# Swapping side chains on a nanobody against PRTRC system protein C

The surface this nanobody covers on bacterial PRTRC system protein C is made of a helical stretch, neighboring loops and a short piece of strand. It mixes hydrophobic side chains with polar and acidic ones.

Target sequence: MALQVSGLPRKFEIKVGGTITTVDDPNPSLTPENVRDLLAVTYPEITSGSVQGPEMKKDCVLYKITSVVGVKG

Starting nanobody: QVQLQESGGGTVQPGGSLKLSCSAAPESTGNIAFMGWFRQAPGQEREFVAGILRAKGKLYYADSVKGRFTISRDNAMNAVYLQMNSVKAEDTAVYYCAAITRYIYGGHLSFTNYWGQGTQVTVSS

Predicted structure:
């Protein structure tokens, strides 16, 4: 039996104060919104922020998380 | 690192109730950001059931268990509990407690997942 998991790893891009940081998926069984809230412990600016995606990339599935107020304020 | 002890599994009739417990040693809990429950039925992938975020105490539930299961914690989040009410045959699975820790080194955020051994819940007439 050949099991082919076709899912690519998820990556989460956060934008805080004009800086873009990419974080590896904390747990693949969590929803992207769960992941946003987990990350908000470290990056409070993204609390309740918008989760955009999924966006298929060559090597991952990308989600983008922004603050409630846009960075171009 | 984090060692989790699960208890409370067993056999329960449809419509019945069961309470699962999961604890971590107090000295190992400082970096736990999230604790919760996942389950895996035979032939299925492991799925999220319910969880609690340490910082704000926010509770999360899979749609399939909302209104029937309740997650709770002790004050220090050394333990989490899953109250399973109105159980159905589809709730039969091995239930795993999980803890997600986070740390920052040199500005890099990292996560580690710790899993319990699993406890069997069987819903049968």

Residues are numbered sequentially along each chain, not by an antibody scheme. The target's helix contributes N34, D37, L38, L39, V41 and T42, its loops P26, N27, S29, L30 and Y43, and its strand V23 and D24.

All structures and binding effects here are computed, and none is measured. Every swap is in the nanobody, and each variant is compared with the baseline, the best design so far.

## I104L and L109Y

In CDR3, I104 grazes the target's T42, while L109 rests on T42 and Y43. What happens with leucine at 104 and tyrosine at 109?

Predicted binding is weaker, and the nanobody has no reliable placement. Tyrosine may be too bulky here, though either swap could be responsible.

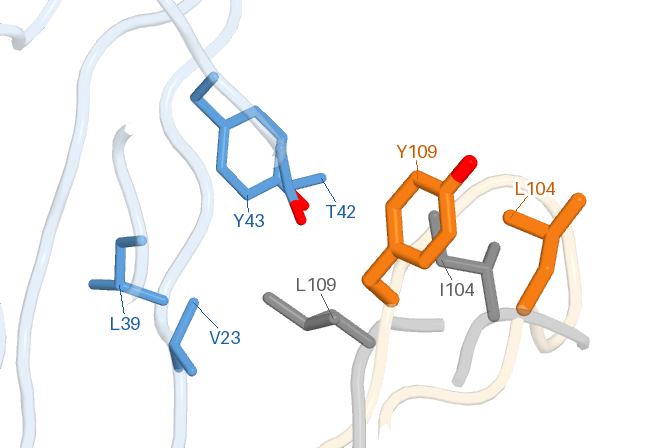
I104L and L109Y near the target's V23, L39, T42 and Y43, with old side chains in gray, new ones in orange and target residues in blue. Here and below, any dashes link polar atoms that lie close in one sampled model; only those that persist from model to model count as bonds in the text.

## I100T and R102Y

Also in CDR3, I100 lies against the target's N27 and L38, and R102 against V41. How do threonine and tyrosine fare in their places?

They come out behind in the prediction, with the binding geometry unresolved. Threonine offers less hydrophobic surface and tyrosine lacks arginine's flexibility, so both are plausible causes.

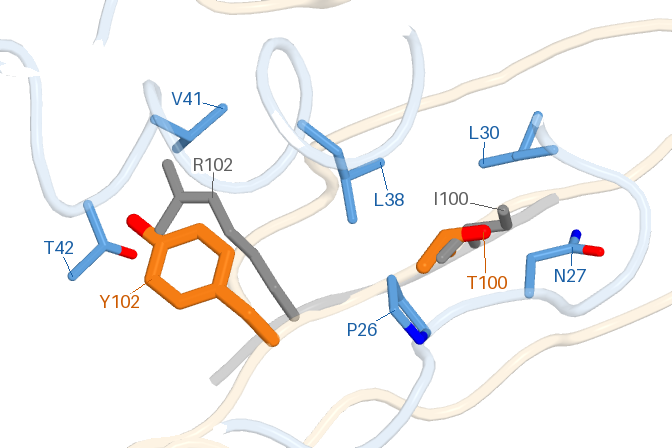
I100T and R102Y with the target's N27, L38, V41 and T42.

## A33L and T101V

A33 in CDR1 hardly reaches the target's L38, and T101 in CDR3 has no lasting contact. What does making both more hydrophobic do?

The result is a predicted gain, and this variant becomes the baseline. L33 and the neighboring binder residue F34 now press on the target's L38, while V101 makes no regular contact. The binder's A55 and R102 lose their packing with target V41, and its F111 leaves L38. R102 now hydrogen-bonds to the target's T42. Fuller coverage of L38 from CDR1 is a likely benefit, although V101 may contribute indirectly.

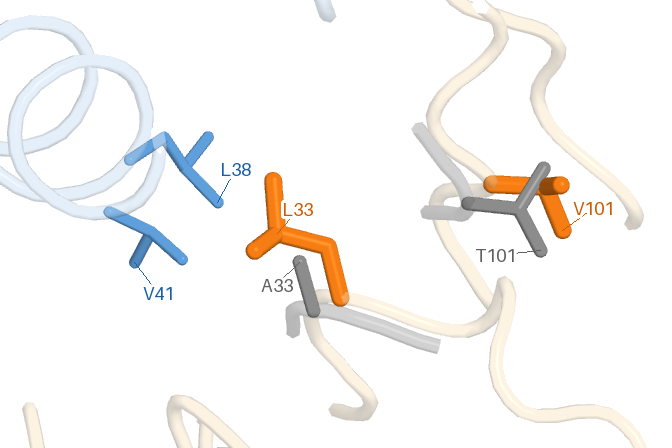
A33L and T101V with the target's L38 and V41.

## L53V and R102L

L53 in CDR2 covers the target's L38 and V41, and R102 has its hydrogen bond to T42. Can valine and leucine stand in?

The predicted loss is large, and no dependable arrangement emerges. Valine may fall short of the helix, and leucine's side chain cannot form the hydrogen bond.

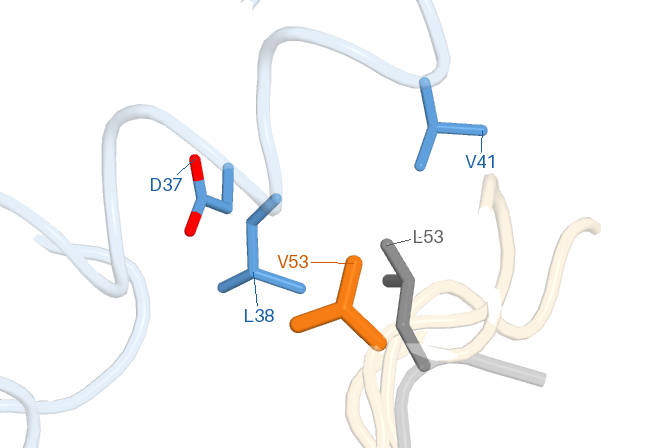
L53V beside the target's D37, L38 and V41.

## L33A and Y103D

L33 leans on the target's L38, whereas Y103 in CDR3 has no steady partner. What follows from restoring alanine and adding an aspartate?

The modelled interaction gets weaker. A33 only brushes L38, although the binder's I100 regains contact with it, and D103 finds no partner. This fits a role for leucine at 33, but the new charge could also matter.

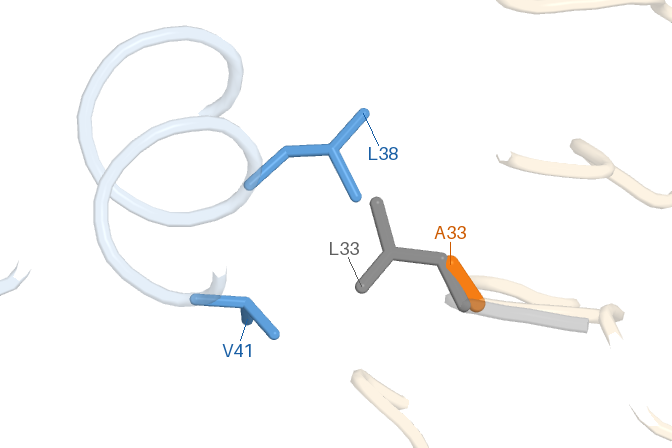
L33A beside the target's L38 and V41.

## L33Y and A55I

With L33 on the target's L38 and A55 of CDR2 just skimming V41, what do larger side chains bring?

The pair is computed to be unfavorable. Y33 trades L38 for contact with V41 and a hydrogen bond to T42, while I55 still only skims V41. The binder's F111 picks up L38, but its Y60 loses a hydrogen bond to the target's D37. The new bond apparently does not pay for the rearrangement.

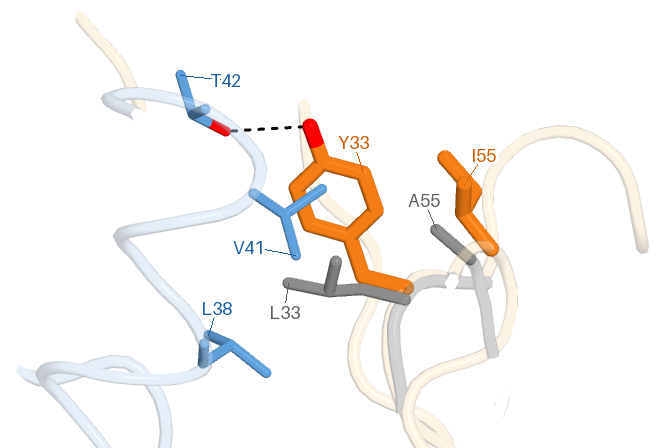
L33Y and A55I with the target's L38, V41 and T42.

## R102M and N113E

R102 bonds to the target's T42. N113, in CDR3, sits against the target's N27 and hydrogen-bonds to both it and the backbone of P26. Do methionine and glutamate suit these places?

Predicted binding is much weaker, and the complex is poorly defined. Neither new side chain normally donates hydrogen bonds, so glutamate probably cannot satisfy a backbone carbonyl as asparagine can.

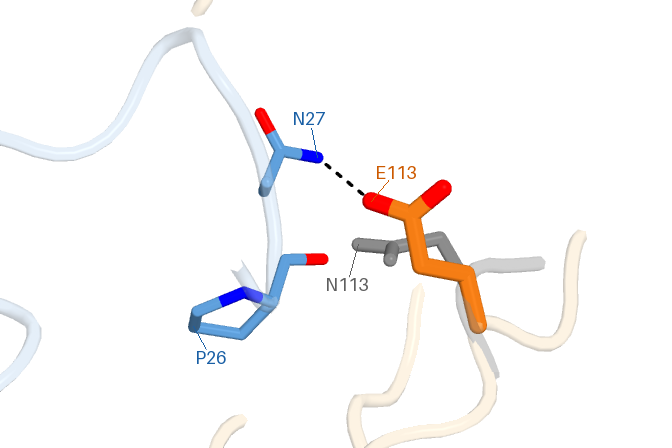
N113E beside the target's P26 and N27.

## L109S and N113W

L109 touches the target's T42, and N113 bonds to P26 and N27. What if the first shrinks to serine and the second grows to tryptophan?

This variant falls far behind in the prediction, without a trustworthy pose. Serine gives up hydrophobic surface, and a large ring is unlikely to reproduce a small amide's bonding geometry.

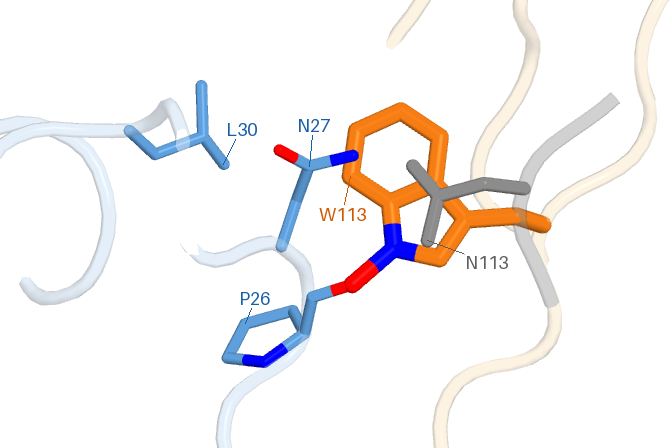
N113W with the target's P26, N27 and L30.

## R102A and L109P

Both R102 and L109 meet the target's T42, by hydrogen bonding and packing respectively. How do alanine and proline compare?

They bring a predicted loss. A102 has no stable contact, though P109 lies against T42 and Y43. The target's L38 gains the binder's I100 and F111 but loses its F34. The missing hydrogen bond may be the cost, or proline may constrain the loop.

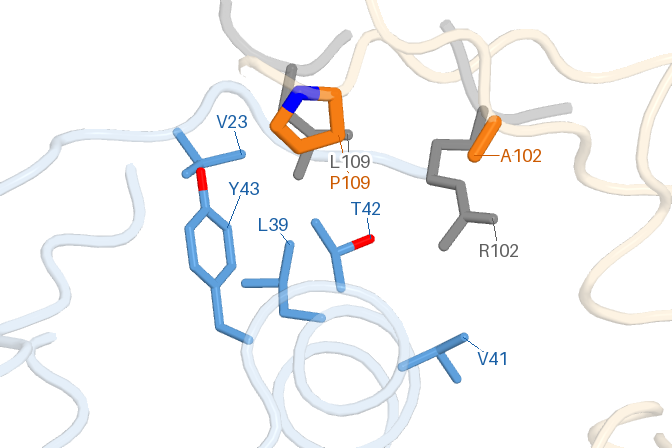
R102A and L109P near the target's V41, T42 and Y43.

## I100L and F111S

I100 contacts the target's N27, and F111 in CDR3 spans P26 and L39. What is the effect of leucine and serine here?

The modelled interaction gets much weaker, and its geometry becomes uncertain. Removing an aromatic ring from a hydrophobic patch is the more obvious suspect, but the altered branching at 100 cannot be excluded.

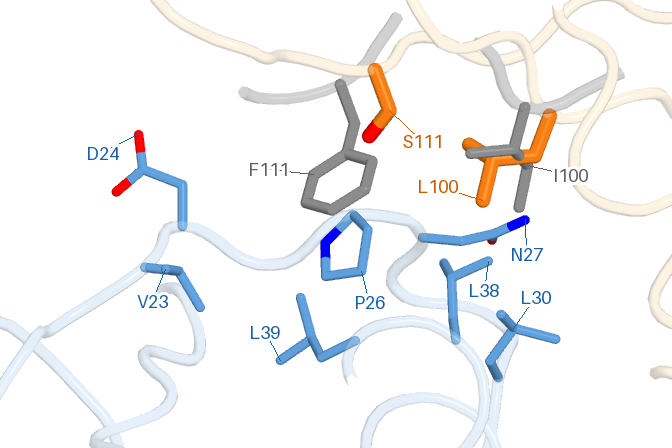
I100L and F111S near the target's P26, N27, L30, L38 and L39.

## F34P and A55D

The binder's F34 bridges the target's L30 and L38, while A55 lightly touches V41. Where do proline and aspartate lead?

They are computed to be strongly unfavorable, with no settled placement. Proline removes the ring and may distort CDR1, while aspartate puts a charge near a hydrophobic side chain.

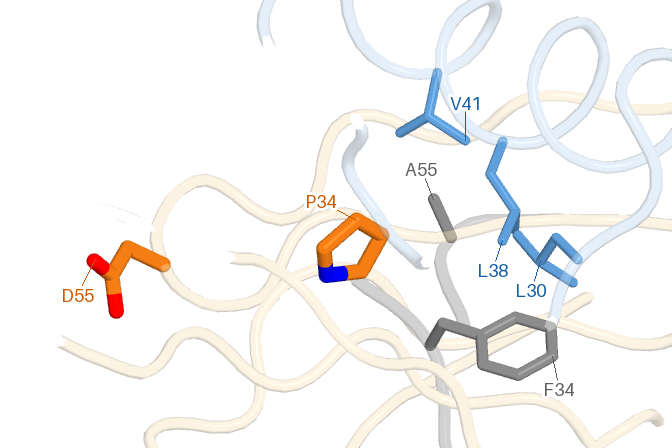
F34P and A55D with the target's L30, L38 and V41.

## L33F and R102E

L33 rests on the target's L38, and R102 bonds to T42. What comes of an aromatic ring at 33 and a charge reversal at 102?

A large predicted loss follows, and the pose cannot be trusted. Phenylalanine may fit the helix poorly, and glutamate cannot replace arginine as a hydrogen-bond donor.

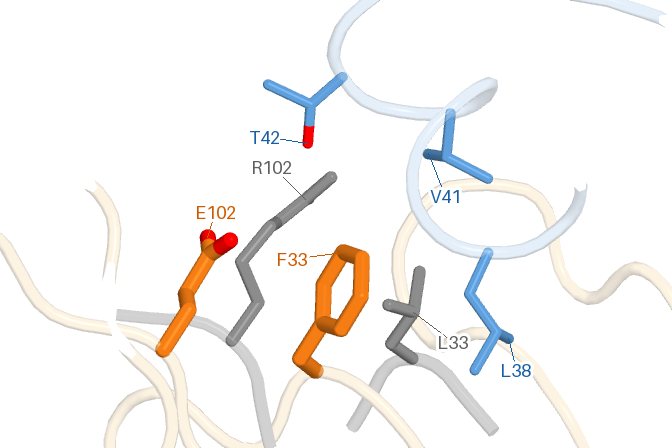
L33F and R102E with the target's L38, V41 and T42.

## L33V and R102L

The same contacts, with the target's L38 and T42, are in play. What about valine at 33 and leucine at 102?

Predicted binding is weaker. V33 keeps contact with L38, but L102 only grazes T42, which points toward the lost hydrogen bond. R102L did worse alongside L53V, hinting that position 53 tolerates valine less well than 33 does.

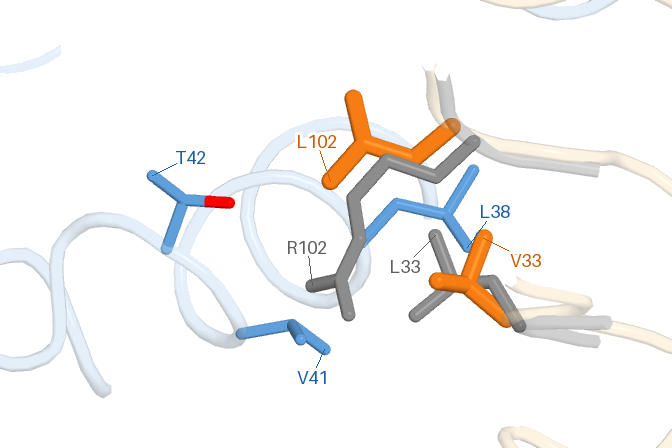
L33V and R102L with the target's L38, V41 and T42.

## L53I and I100N

L53 sits on the target's L38 and V41, and I100 on N27. How does an isomer at 53 combine with a polar amide at 100?

The combination lands far behind in the prediction and yields no clear binding mode. Like valine, isoleucine branches next to the backbone, which may not suit position 53. Asparagine also sacrifices hydrophobic bulk at 100.

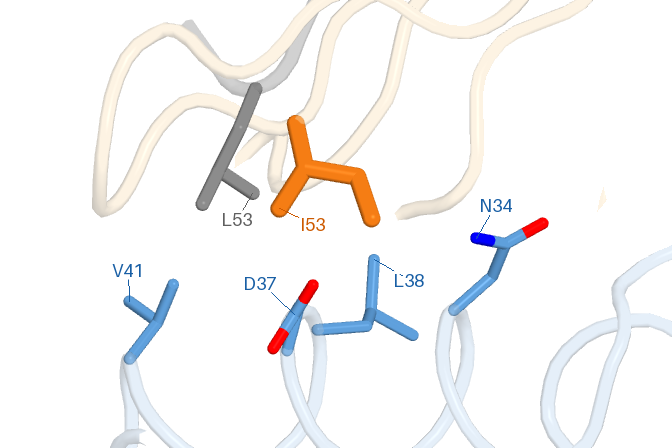
L53I with the target's N34, D37, L38 and V41.

## K58N and R102Y

K58 in CDR2 forms a salt bridge with the target's D37, and R102 bonds to T42. What happens when both become neutral?

The modelled interaction gets weaker. N58 holds no contact and Y102 scarcely meets T42, though the binder's F111 gains the target's V23. That extra packing seems not to offset the lost polar links.

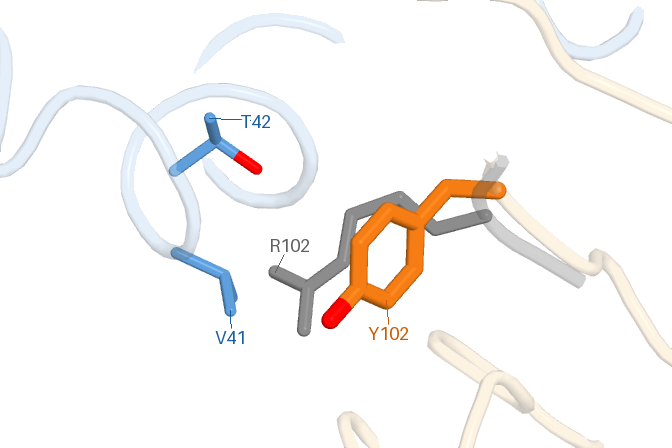
R102Y beside the target's V41 and T42.

## G57D and Y103H

Neither G57 in CDR2 nor Y103 in CDR3 touches the target consistently. Do aspartate and histidine make a difference?

The pair is computed to be favorable and joins the baseline. Neither new residue makes steady contact, but the binder's A55 returns to the target's V41. A shift in loop shape is possible, though the contacts do not establish a cause.

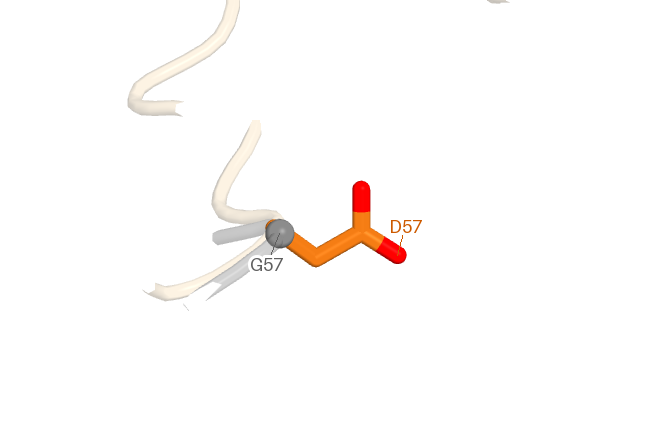
G57D, with no target residue close enough to be drawn.

## M35I and Y105I

M35 in CDR1 and Y105 in CDR3 also lack regular contact with the target. What does isoleucine do at both?

Predicted binding is stronger, so both swaps are kept. Neither isoleucine engages the target steadily, and the contacts leave the gain unexplained.

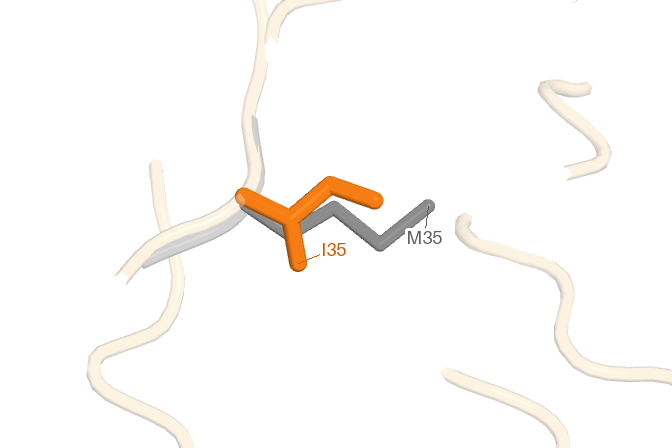
M35I, with no target residue near enough to be drawn.

## L33H and A55F

In this baseline, L33 covers the target's L38 and V41, and A55 meets V41. How are histidine and phenylalanine received?

The predicted loss is large. H33 keeps both contacts and adds a hydrogen bond to the backbone of L38, which the binder's F111 also reaches. However, F55 loses V41, and elsewhere in CDR2, L53 leaves the target's D37, K58 loses its salt bridge and Y60 leaves the target's N34. The added bulk may push that loop off the helix.

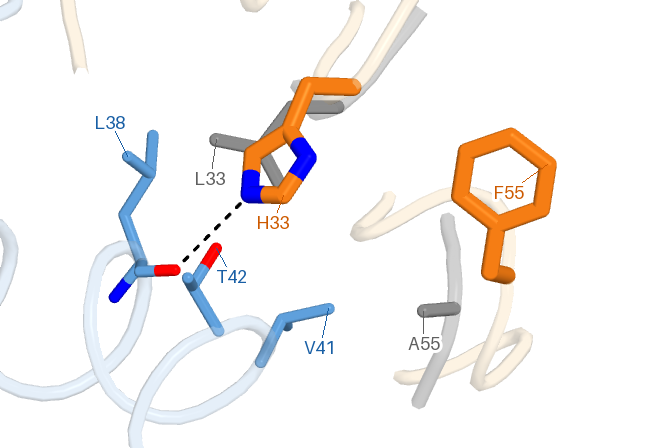
L33H and A55F with the target's L38, V41 and T42.

## What this target wants from a binder

The best design carries A33L, M35I, G57D, T101V, Y103H and Y105I. It comes out far ahead of the start in the prediction, with a confidently modelled interface.

Final nanobody: QVQLQESGGGTVQPGGSLKLSCSAAPESTGNILFIGWFRQAPGQEREFVAGILRAKDKLYYADSVKGRFTISRDNAMNAVYLQMNSVKAEDTAVYYCAAIVRHIIGGHLSFTNYWGQGTQVTVSS

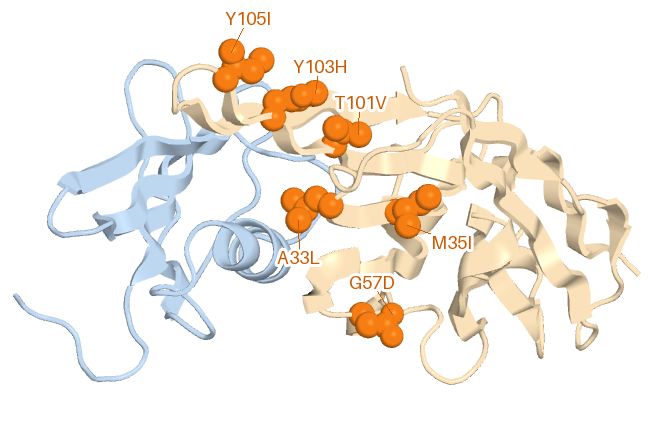
The whole final complex, with the target in pale blue, the binder in pale orange and side chains that differ from the start as orange spheres.

The predictions favor hydrophobic cover for the target's L38 and V41, supplied by leucines at binder positions 33 and 53 and a small alanine at 55. The binder's F34 spans L38 and L30, and its framework residues F38 and F48, never swapped, also meet L30. In CDR3, I100 lies on the target's N27, L109 on V23, T42 and Y43, and F111 on V23, P26 and L39.

Around this packing, the favored design keeps specific polar partners: K58 and Y60 for the target's D37, R102 for T42, and N113 for N27 and the P26 backbone.

Because swaps come in pairs, individual blame is tentative. Still, the predictions argue against rings at binder position 33, larger side chains at 55, valine or isoleucine at 53, removing the ring of F34 or F111, and replacing K58, I100, R102, L109 or N113. A new hydrogen bond is no guarantee of a predicted gain, and positions without direct contact deserve attention, since every favorable pair includes at least one.